# Side-chain substitutions in a nanobody directed at the sigma factor CarQ

A leucine on one helix of the RNA polymerase sigma factor CarQ, from Planctomycetota, is the meeting point for hydrophobic side chains from the CDRs and framework of the 113-residue nanobody examined here. All structures and binding outcomes that follow are computational predictions, and none has been measured.

Target sequence: MASKHDVFAELFSKHQLRLFGYVFGLVRSQADARDIVQQTAITAWQKFDQFDTSTDFFRWTVTIAKYEALRFLTYQRRSAIYFDDELMTQLGEDAAELSNDYVESEFNALSQCLHKLTPTDAKLVECRYELGLGTRQISELLDRTQSSVCNSLKRIRSNLARCIEMQLVREEKS

Starting nanobody sequence: QVQLQESGGGLVQAGGSLRLSCAASGNPFDLRLIGWYRQAPGKEREFVAAIFYDGITYYADSVKGRFTISRDNAKNTVYLQMNSLKPEDTAVYYCASFLPMYWGQGTQVTVSS

Here is the predicted structure of the unmutated complex.
């Protein structure tokens, strides 16, 4: 009987080249793509008990790789903001959205939508996502109530998701 | 695009002071939040301090009370005044913008005992 480790290793090995190609399309560097694929393997192994073996392993690992690439780009000056799980959910992304052009369009749309934020809303985004502050810390720093900060961040996330969707529709028409 | 140029690093005795400068240029939206990170040999880059366009500041606990970040918006220049320096402050100091993230090339600060 093959061990869980052996099953995982076989599955990942089968898809590693395809996964590398996907990640390379996002980051345009062989060294960075290799590092991200390696981190993807680590995270996928940690979560392998959650993987349904009756479903598509590549689609499952591509979702992990997308998150790892976005996290990496935040620290390498390629992305202005860390995508959290809530924003990704509001954008309606799923594993079927595998096109490199679509992912690049989402990053471009996010950048454009961030530039439309009011100075007040931009500061909240910077505190929460660039400085990594929780709502309590933001409340103290900006002299606002915690509920006001929380509600504003919820509104901003909804507005960003809507703005991104509109930008993507506009780009499809042209 | 953002360009960031650090200056003011050097060698200083423990307990001394040093002032770093970061000359910034680019889209004003991208320069609203600017700060400093540092990286000692063999260690991960760590946050030091940040300043918003309106003067609000945020500091890492390890430097509170010793370092002061400030900015001159007319010159698009951010300063880090480092007082009461310790050997553990020895690092390459990087200026950064956060939205989007850009880095300068870094300036070496060496604190001797």
């Amino acid at each position: 009987m093959a061990s869980k480790h052996d099953v995982f290793a076989e599955l990942f090995s089968k898809h590693q080249l395809r996964l590398f190609g996907y990640v390379f399309g996002l980051v345009r560097s062989q060294a960075d793509a290799r590092d991200i694929v390696q981190q993807t393997a680590i995270t996928a192994w940690q979560k392998f008990d959650q993987f349904d073996t009756s479903t598509d392993f590549f689609r499952w690992t591509v979702t992990i790789a997308k998150y790892e690439a976005l996290r990496f780009l935040t620290y390498q000056r390629r992305s202005a903001i860390y995508f959290d799980d809530e924003l990704m959910t509001q954008l309606g992304e799923d594993a079927a959205e595998l096109s490199n052009d679509y992912v690049e369009s989402e990053f471009n749309a996010l950048s454009q939508c961030l530039h439309k934020l009011t100075p007040t809303d931009a500061k909240l985004v910077e505190c929460r996502y660039e400085l990594g502050l929780g709502t309590r810390q933001i409340s103290e720093l900006l002299d606002r109530t915690q509920s006001s900060v929380c509600n504003s961040l919820k509104r901003i996330r909804s507005n960003l998701a809507r703005c991104i969707e509109m930008q993507l529709v506009r780009e499809e028409k042209s | 695009q953002v360009q960031l140029q650090e200056s003011g690093g050097g060698l200083v005795q423990a307990g001394g002071s040093l002032r770093l400068s970061c000359a910034a240029s680019g889209n004003p939206f991208d320069l609203r939040l600017i700060g400093w990170y540092r990286q000692a040999p063999g260690k991960e880059r760590e946050f030091v301090a940040a300043i918003f366009y309106d003067g609000i500041t945020y500091y890492a606990d390890s430097v509170k009370g010793r370092f002061t970040i400030s900015r001159d918006n007319a010159k698009n220049t951010v300063y880090l005044q480092m007082n009461s320096l310790k050997p553990e402050d020895t690092a390459v100091y990087y200026c950064a913008s956060f939205l989007p993230m850009y880095w300068g090339q870094g300036t070496q600060v060496t604190v001797s005992s």

Residues are numbered sequentially along each chain, without an antibody numbering scheme. The leucine is target Leu131, against which binder Leu33, Phe47, Phe52 and Phe98 initially pack, and the target's charged Lys123, Glu126 and Glu130 lie nearby. In each round, a script makes substitutions in the template, the best nanobody so far, and the variant is compared with it.

## 1. L33I + Y58Q + F98Y

With L33I + Y58Q + F98Y applied, predicted binding is greatly reduced. In the template, CDR1 Leu33 and CDR3 Phe98 both cover target Leu131, while CDR2 Tyr58 packs against target Leu133. The variant has no reliable pose. Altered branching and added polarity may disturb this hydrophobic cluster, but the individual effects cannot be separated.

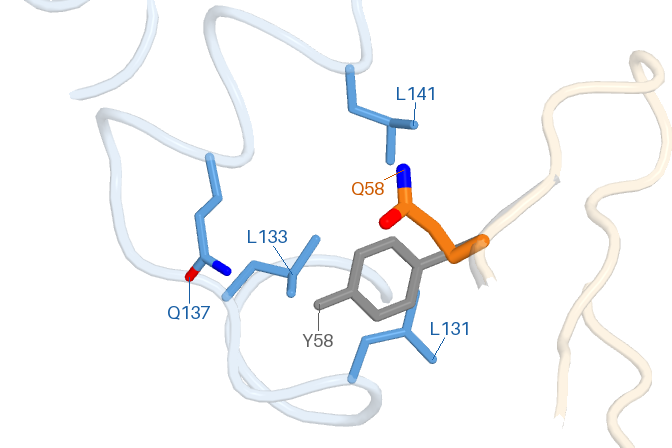
Y58Q, with the variant laid onto the earlier pose, showing the old side chain in gray, the new in orange, and target Leu131, Leu133, Gln137 and Leu141 in blue. These views use one predicted model apiece and draw its polar contacts as dashes; the text counts only contacts that most of the models share.

## 2. D30T + F98R + Y102R

For the D30T + F98R + Y102R variant, binding is expected to decrease. CDR1 Asp30 hydrogen-bonds to target His115 in the template, whereas CDR3 Tyr102 has no stable contact. Arginine at 98 could in principle pair with target Glu130, but it replaces a ring suited to target Leu131, and no dependable pose emerges.

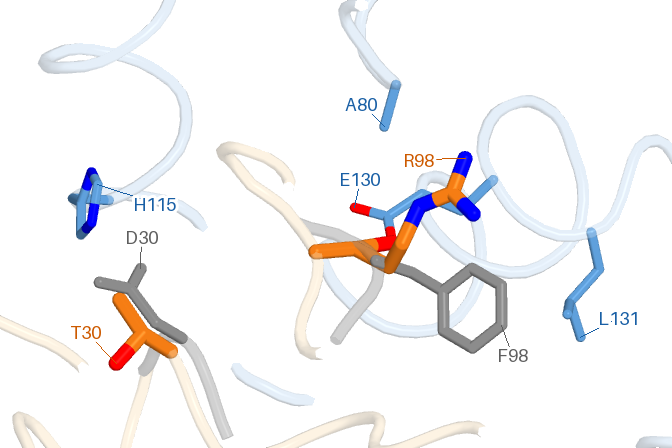
F98R and D30T with target Ala80, His115, Glu130 and Leu131.

## 3. D54E + I56F + F98Y

The nanobody carrying D54E + I56F + F98Y is predicted to bind much more loosely. In CDR2, Asp54 originally forms a salt bridge with target Lys123, and Ile56 rests on target Leu141. All three replacements are larger, so crowding is plausible, although the placement of the variant is too uncertain to confirm it.

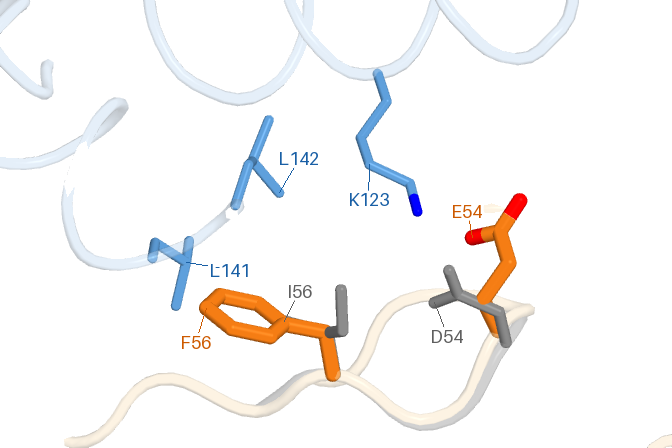
I56F and D54E laid onto the earlier pose, with target Lys123, Leu141 and Leu142.

## 4. R32S + F52E + F98N

The computed effect of R32S + F52E + F98N is a large decrease in binding. Serine cannot reproduce the salt bridge from CDR1 Arg32 to target Glu126. CDR2 Phe52 lies across target Lys123, Glu126, Cys127 and Leu131, so glutamate there would bring like charges together. With the ring at 98 also gone, much hydrophobic surface is lost, perhaps explaining why no pose is well defined.

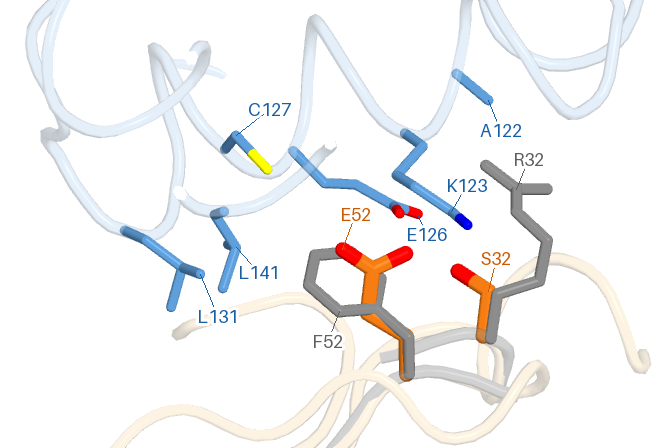
F52E and R32S laid onto the earlier pose, with target Ala122, Lys123, Glu126, Cys127 and Leu131.

## 5. F29A + F52H + L99V

With F29A + F52H + L99V in place, modelled binding falls sharply. In the template, CDR1 Phe29 covers target Leu114 and His115, and CDR3 Leu99 meets target Ala80, Glu126 and Glu130. Both shrink, while position 52 becomes more polar. The pose is again unresolved, and this second setback involving Phe52 suggests, without proving, that its nonpolar ring matters.

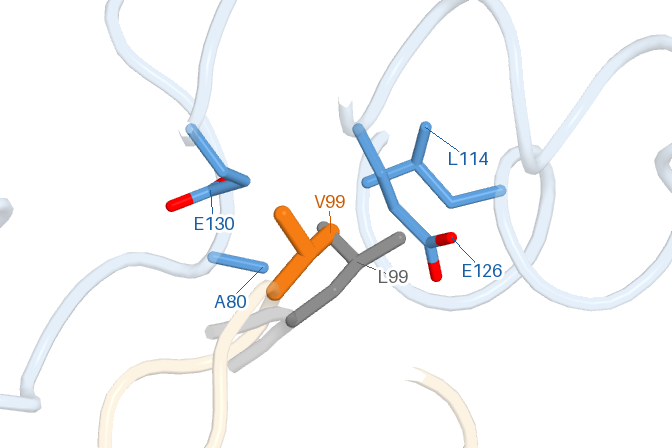
L99V laid onto the earlier pose, with target Ala80, Leu114, Glu126 and Glu130.

## 6. R32Y + L99F

Once R32Y + L99F is introduced, binding is expected to drop far below that of the template. The pair removes the charge that engages target Glu126 and enlarges a side chain packed on the same glutamate. The rings may not fit this arrangement of the loops, but there is no trustworthy pose in which to check.

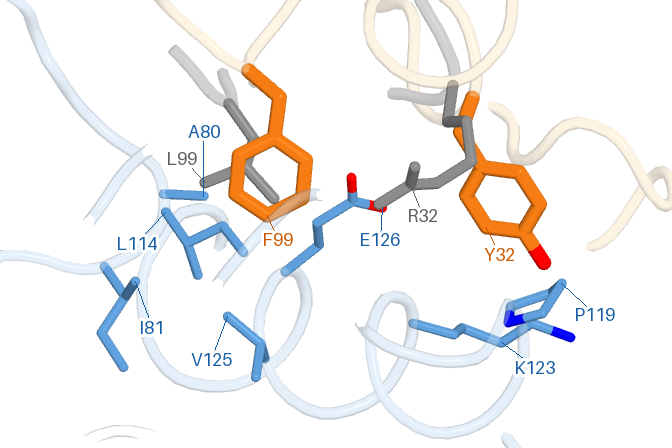
L99F and R32Y with target Ala80, Leu114, Lys123, Val125 and Glu126.

## 7. F29G + T57S

The F29G + T57S variant is predicted to bind about as well as the template, which is retained. Gly29 gives up the packing on target Leu114 and His115, and CDR2 position 57 only grazes target Leu141 either way. Meanwhile, binder Tyr37 gains a hydrogen bond to target Glu130, and Phe98 reaches target Glu126. Phe29 thus appears dispensable, possibly because these contacts compensate.

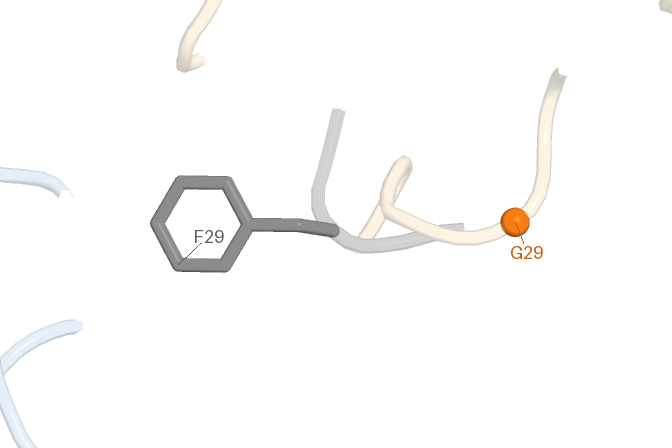
F29G, with the old binder laid onto the new pose and no target residue close enough to be drawn.

## 8. F29P + A50V + L99P

For F29P + A50V + L99P, the prediction is a large loss of binding. Prolines replace two packing residues, restricting the backbone of CDR1 and CDR3, and valine adds bulk where CDR2 Ala50 just reaches target Leu131. Either kind of strain could be responsible, and the variant yields no credible pose to distinguish them.

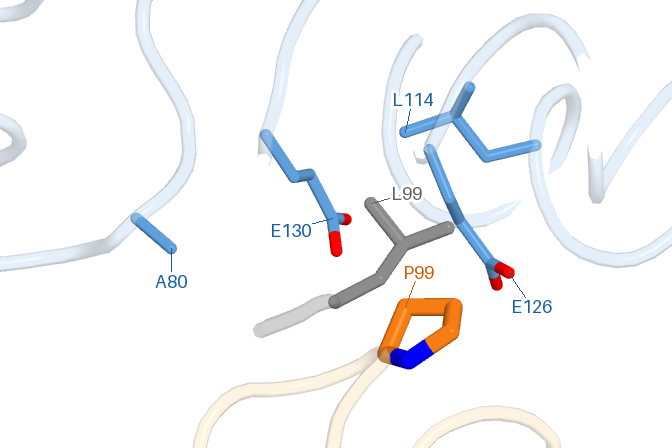
L99P with target Ala80, Leu114, Glu126 and Glu130.

## 9. I56S + L99N

With I56S + L99N applied, predicted binding is enhanced, and the variant becomes the template. Ser56 exchanges packing on target Leu141 for a hydrogen bond to target Lys123, while binder Phe52 takes over the contact with Leu141. Asn99 still packs on target Glu130 and now hydrogen-bonds to Ser79 in a target loop. Both polar groups find partners, which probably offsets the lost hydrophobic surface, though neither is tested alone.

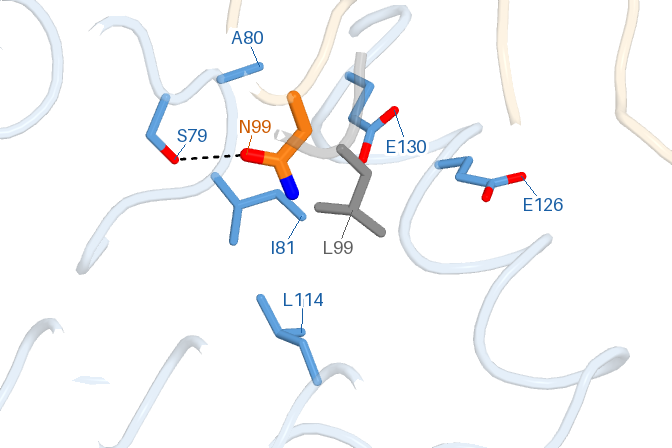
L99N with target Ser79, Ala80, Ile81, Glu126 and Glu130.

## 10. F29H + P100H + Y102E

For the F29H + P100H + Y102E variant, binding is expected to decline. In CDR3, Pro100 only brushes target Arg77, whereas His100 packs on and hydrogen-bonds to target Arg78, to which Glu102 adds a backbone hydrogen bond. His29 keeps target His115 but not Leu114. Despite other gains, Phe98 leaves target Leu131 and Asn99 leaves target Glu130, suggesting that bonds to the loop do not repay lost packing on the helices.

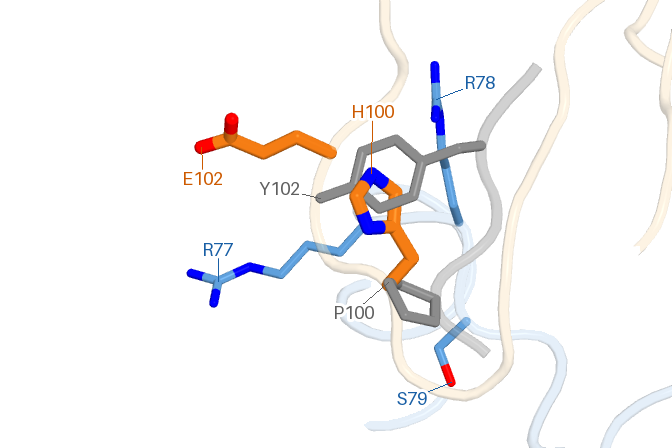
P100H and Y102E with target Arg77, Arg78 and Ser79.

## 11. N99F + M101F

The nanobody with N99F + M101F is modelled as binding more loosely. The pose shifts, and Phe99 meets target Phe83 and Leu114 in place of Ser79 and Glu130. CDR3 position 101, previously in faint contact with target Arg78, packs on target Ile81. Both rings find hydrophobic partners, so the contacts do not fully explain the decline.

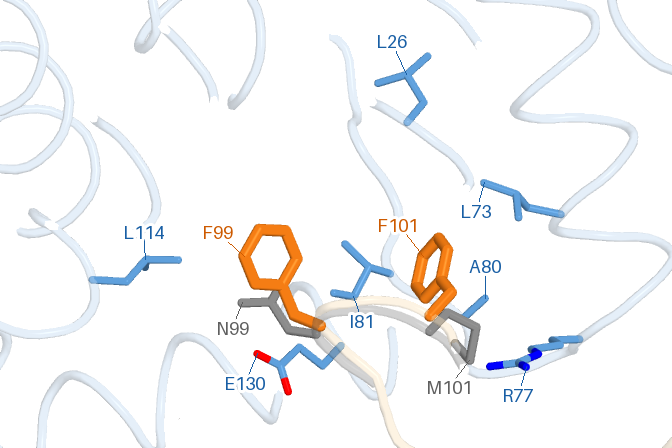
N99F and M101F, with the old binder laid onto the new pose, near target Arg77, Ala80, Ile81, Leu114 and Glu130.

## 12. D30G + N99F + P100G

The computed effect of D30G + N99F + P100G is an increase in binding, and all three are carried forward. In a shifted pose, Phe99 packs on target Leu114, Val125, Glu126 and Glu130, with a backbone hydrogen bond to the last. Gly100 makes only light contacts, and position 30 has no steady partner before or after. Binder Phe29 releases target Leu114 and His115, while Arg32 trades its salt bridge for hydrogen bonds to the target backbone at Leu114, His115 and Leu117.

Phe99 accompanied weaker predicted binding in rounds 6 and 11, both with Pro100 present. A reasonable inference is that the flexibility of glycine lets the ring seat between the helices, although D30G may contribute.

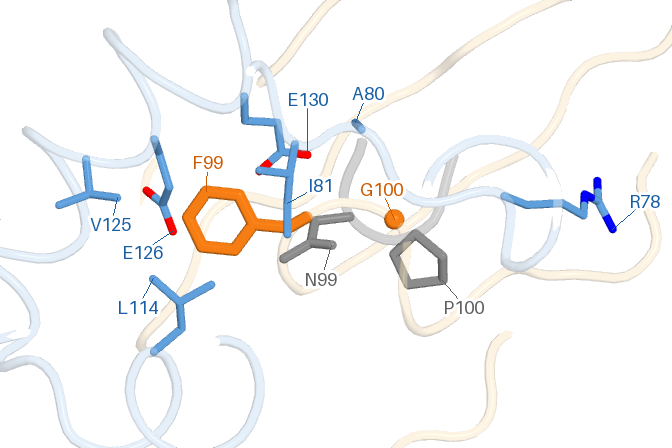
N99F and P100G with target Arg78, Ala80, Leu114, Val125, Glu126 and Glu130.

## 13. R32Y + L33I

With R32Y + L33I applied, predicted binding is severely reduced, and no pose is secure. Tyrosine cannot reproduce the hydrogen-bond network of Arg32. In the template, Leu33 packs on target Glu126 and Leu131 and bonds to Glu126 through its backbone, an arrangement that β-branched isoleucine could distort. Each substitution has featured in an earlier setback, so the cause remains ambiguous.

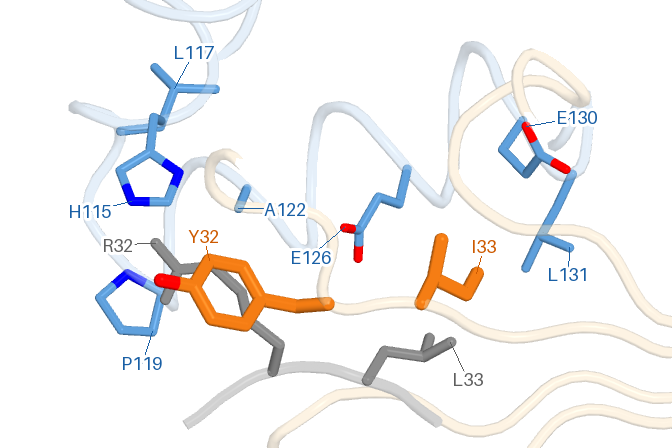
R32Y and L33I with target His115, Leu117, Ala122, Glu126 and Leu131.

## 14. L31T + F98G + F99L

Once L31T + F98G + F99L is introduced, binding is expected to weaken. Phe98 packs on target Leu114 and His115 in the current template, and glycine forfeits both. Leu99 keeps much of the packing at its position and the backbone bond to target Glu130. In CDR1, Thr31 loses a marginal contact with target Pro119, and CDR2 Tyr53 disengages from target Pro119 and Lys123. Lost aromatic packing is the likely cost.

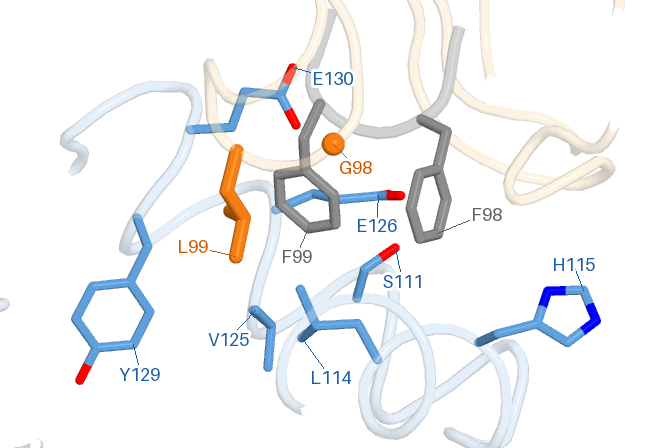
F99L and F98G with target Leu114, His115, Val125, Tyr129 and Glu130.

## 15. T57S + F98Y + F99W

The T57S + F98Y + F99W variant is predicted to bind far more loosely. Ser57 stays marginal, as in round 7. Trp99 extends to target Phe24, Arg28 and Tyr129, but the pose moves, and Tyr98 has a backbone bond to target Glu130 instead of packing on Leu114 and His115. Binder Arg32 reverts to its salt bridge. The larger side chains apparently displace the nanobody, so a wider reach need not mean a better fit.

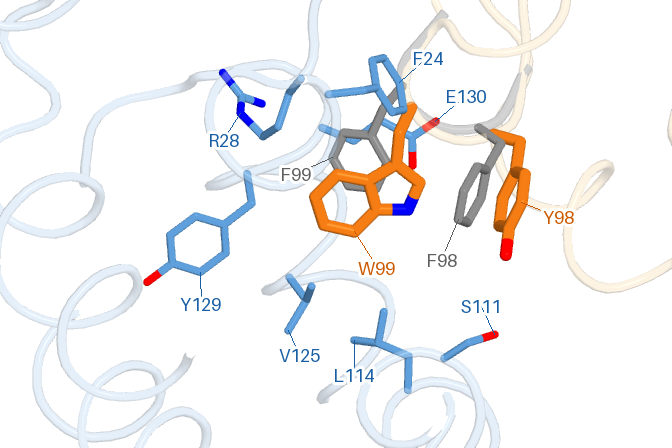
F99W and F98Y, with the old binder laid onto the new pose, near target Phe24, Arg28, Leu114, Tyr129 and Glu130.

## 16. R32Y + I34T + M101F

For R32Y + I34T + M101F, the prediction is an increase in binding, and the variant becomes the template. Met101 packs on target Phe107 and Ser111, and Phe101 extends this coverage to Leu110 and Leu114. Tyr32 keeps the packing on target Ala122 but loses the arginine's hydrogen bonds, while CDR1 position 34 has no stable contact in either form.

The broader hydrophobic contact plausibly drives the gain, but would depend on pose, since Phe101 meets target Ile81 in round 11. Tolerance of Tyr32 here also turns suspicion towards L33I in round 13.

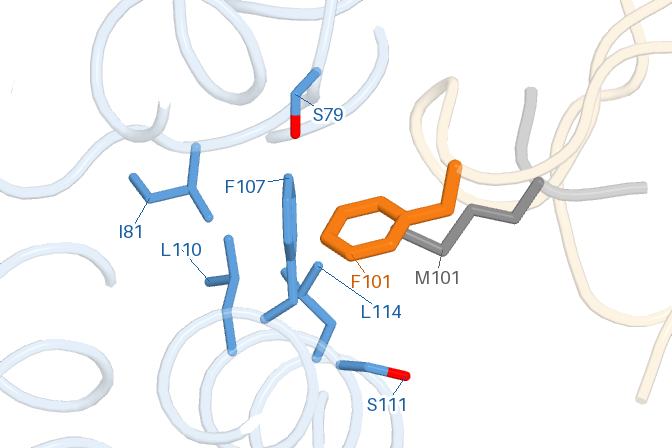
M101F with target Phe107, Leu110, Ser111 and Leu114.

## What CarQ asks of a binder

The best design is that of round 16, which differs from the start by D30G + R32Y + I34T + I56S + L99F + P100G + M101F. Its predicted binding is far better than that of the starting nanobody, and its interface is modelled with moderate confidence.

Final nanobody sequence: QVQLQESGGGLVQAGGSLRLSCAASGNPFGLYLTGWYRQAPGKEREFVAAIFYDGSTYYADSVKGRFTISRDNAKNTVYLQMNSLKPEDTAVYYCASFFGFYWGQGTQVTVSS

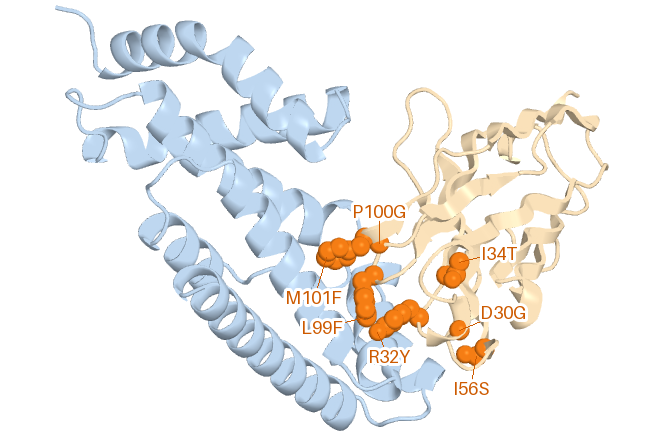
The final complex, with the target in pale blue, the binder in pale orange and the side chains that differ from the start as orange spheres.

The predictions favor covering two hydrophobic patches. Binder Leu33, Phe47, Phe52 and Tyr58 surround target Leu131, with the last two also reaching Leu141. Phenylalanines at binder positions 98, 99 and 101 converge on target Leu114 and together span the surface from Phe107 to Val125. A flexible Gly100 appears to make this possible, and its backbone joins that of Phe99 in bonding to target Glu130.

Polar side chains are favored where they have a partner, as binder Asp54 and Ser56 do in target Lys123. Binder Tyr32 and Tyr53 add packing on target Ala122 and Pro119, respectively, and a charge at position 32 appears unnecessary.

The predictions disfavor isoleucine at binder position 33, polar replacements for Phe52, every tested replacement of Phe98, tryptophan at 99, and phenylalanine at 99 beside Pro100. They also argue against trading helix packing for bonds to the target's Arg78 loop. Because every round combines substitutions, these preferences remain inferences about residues in context.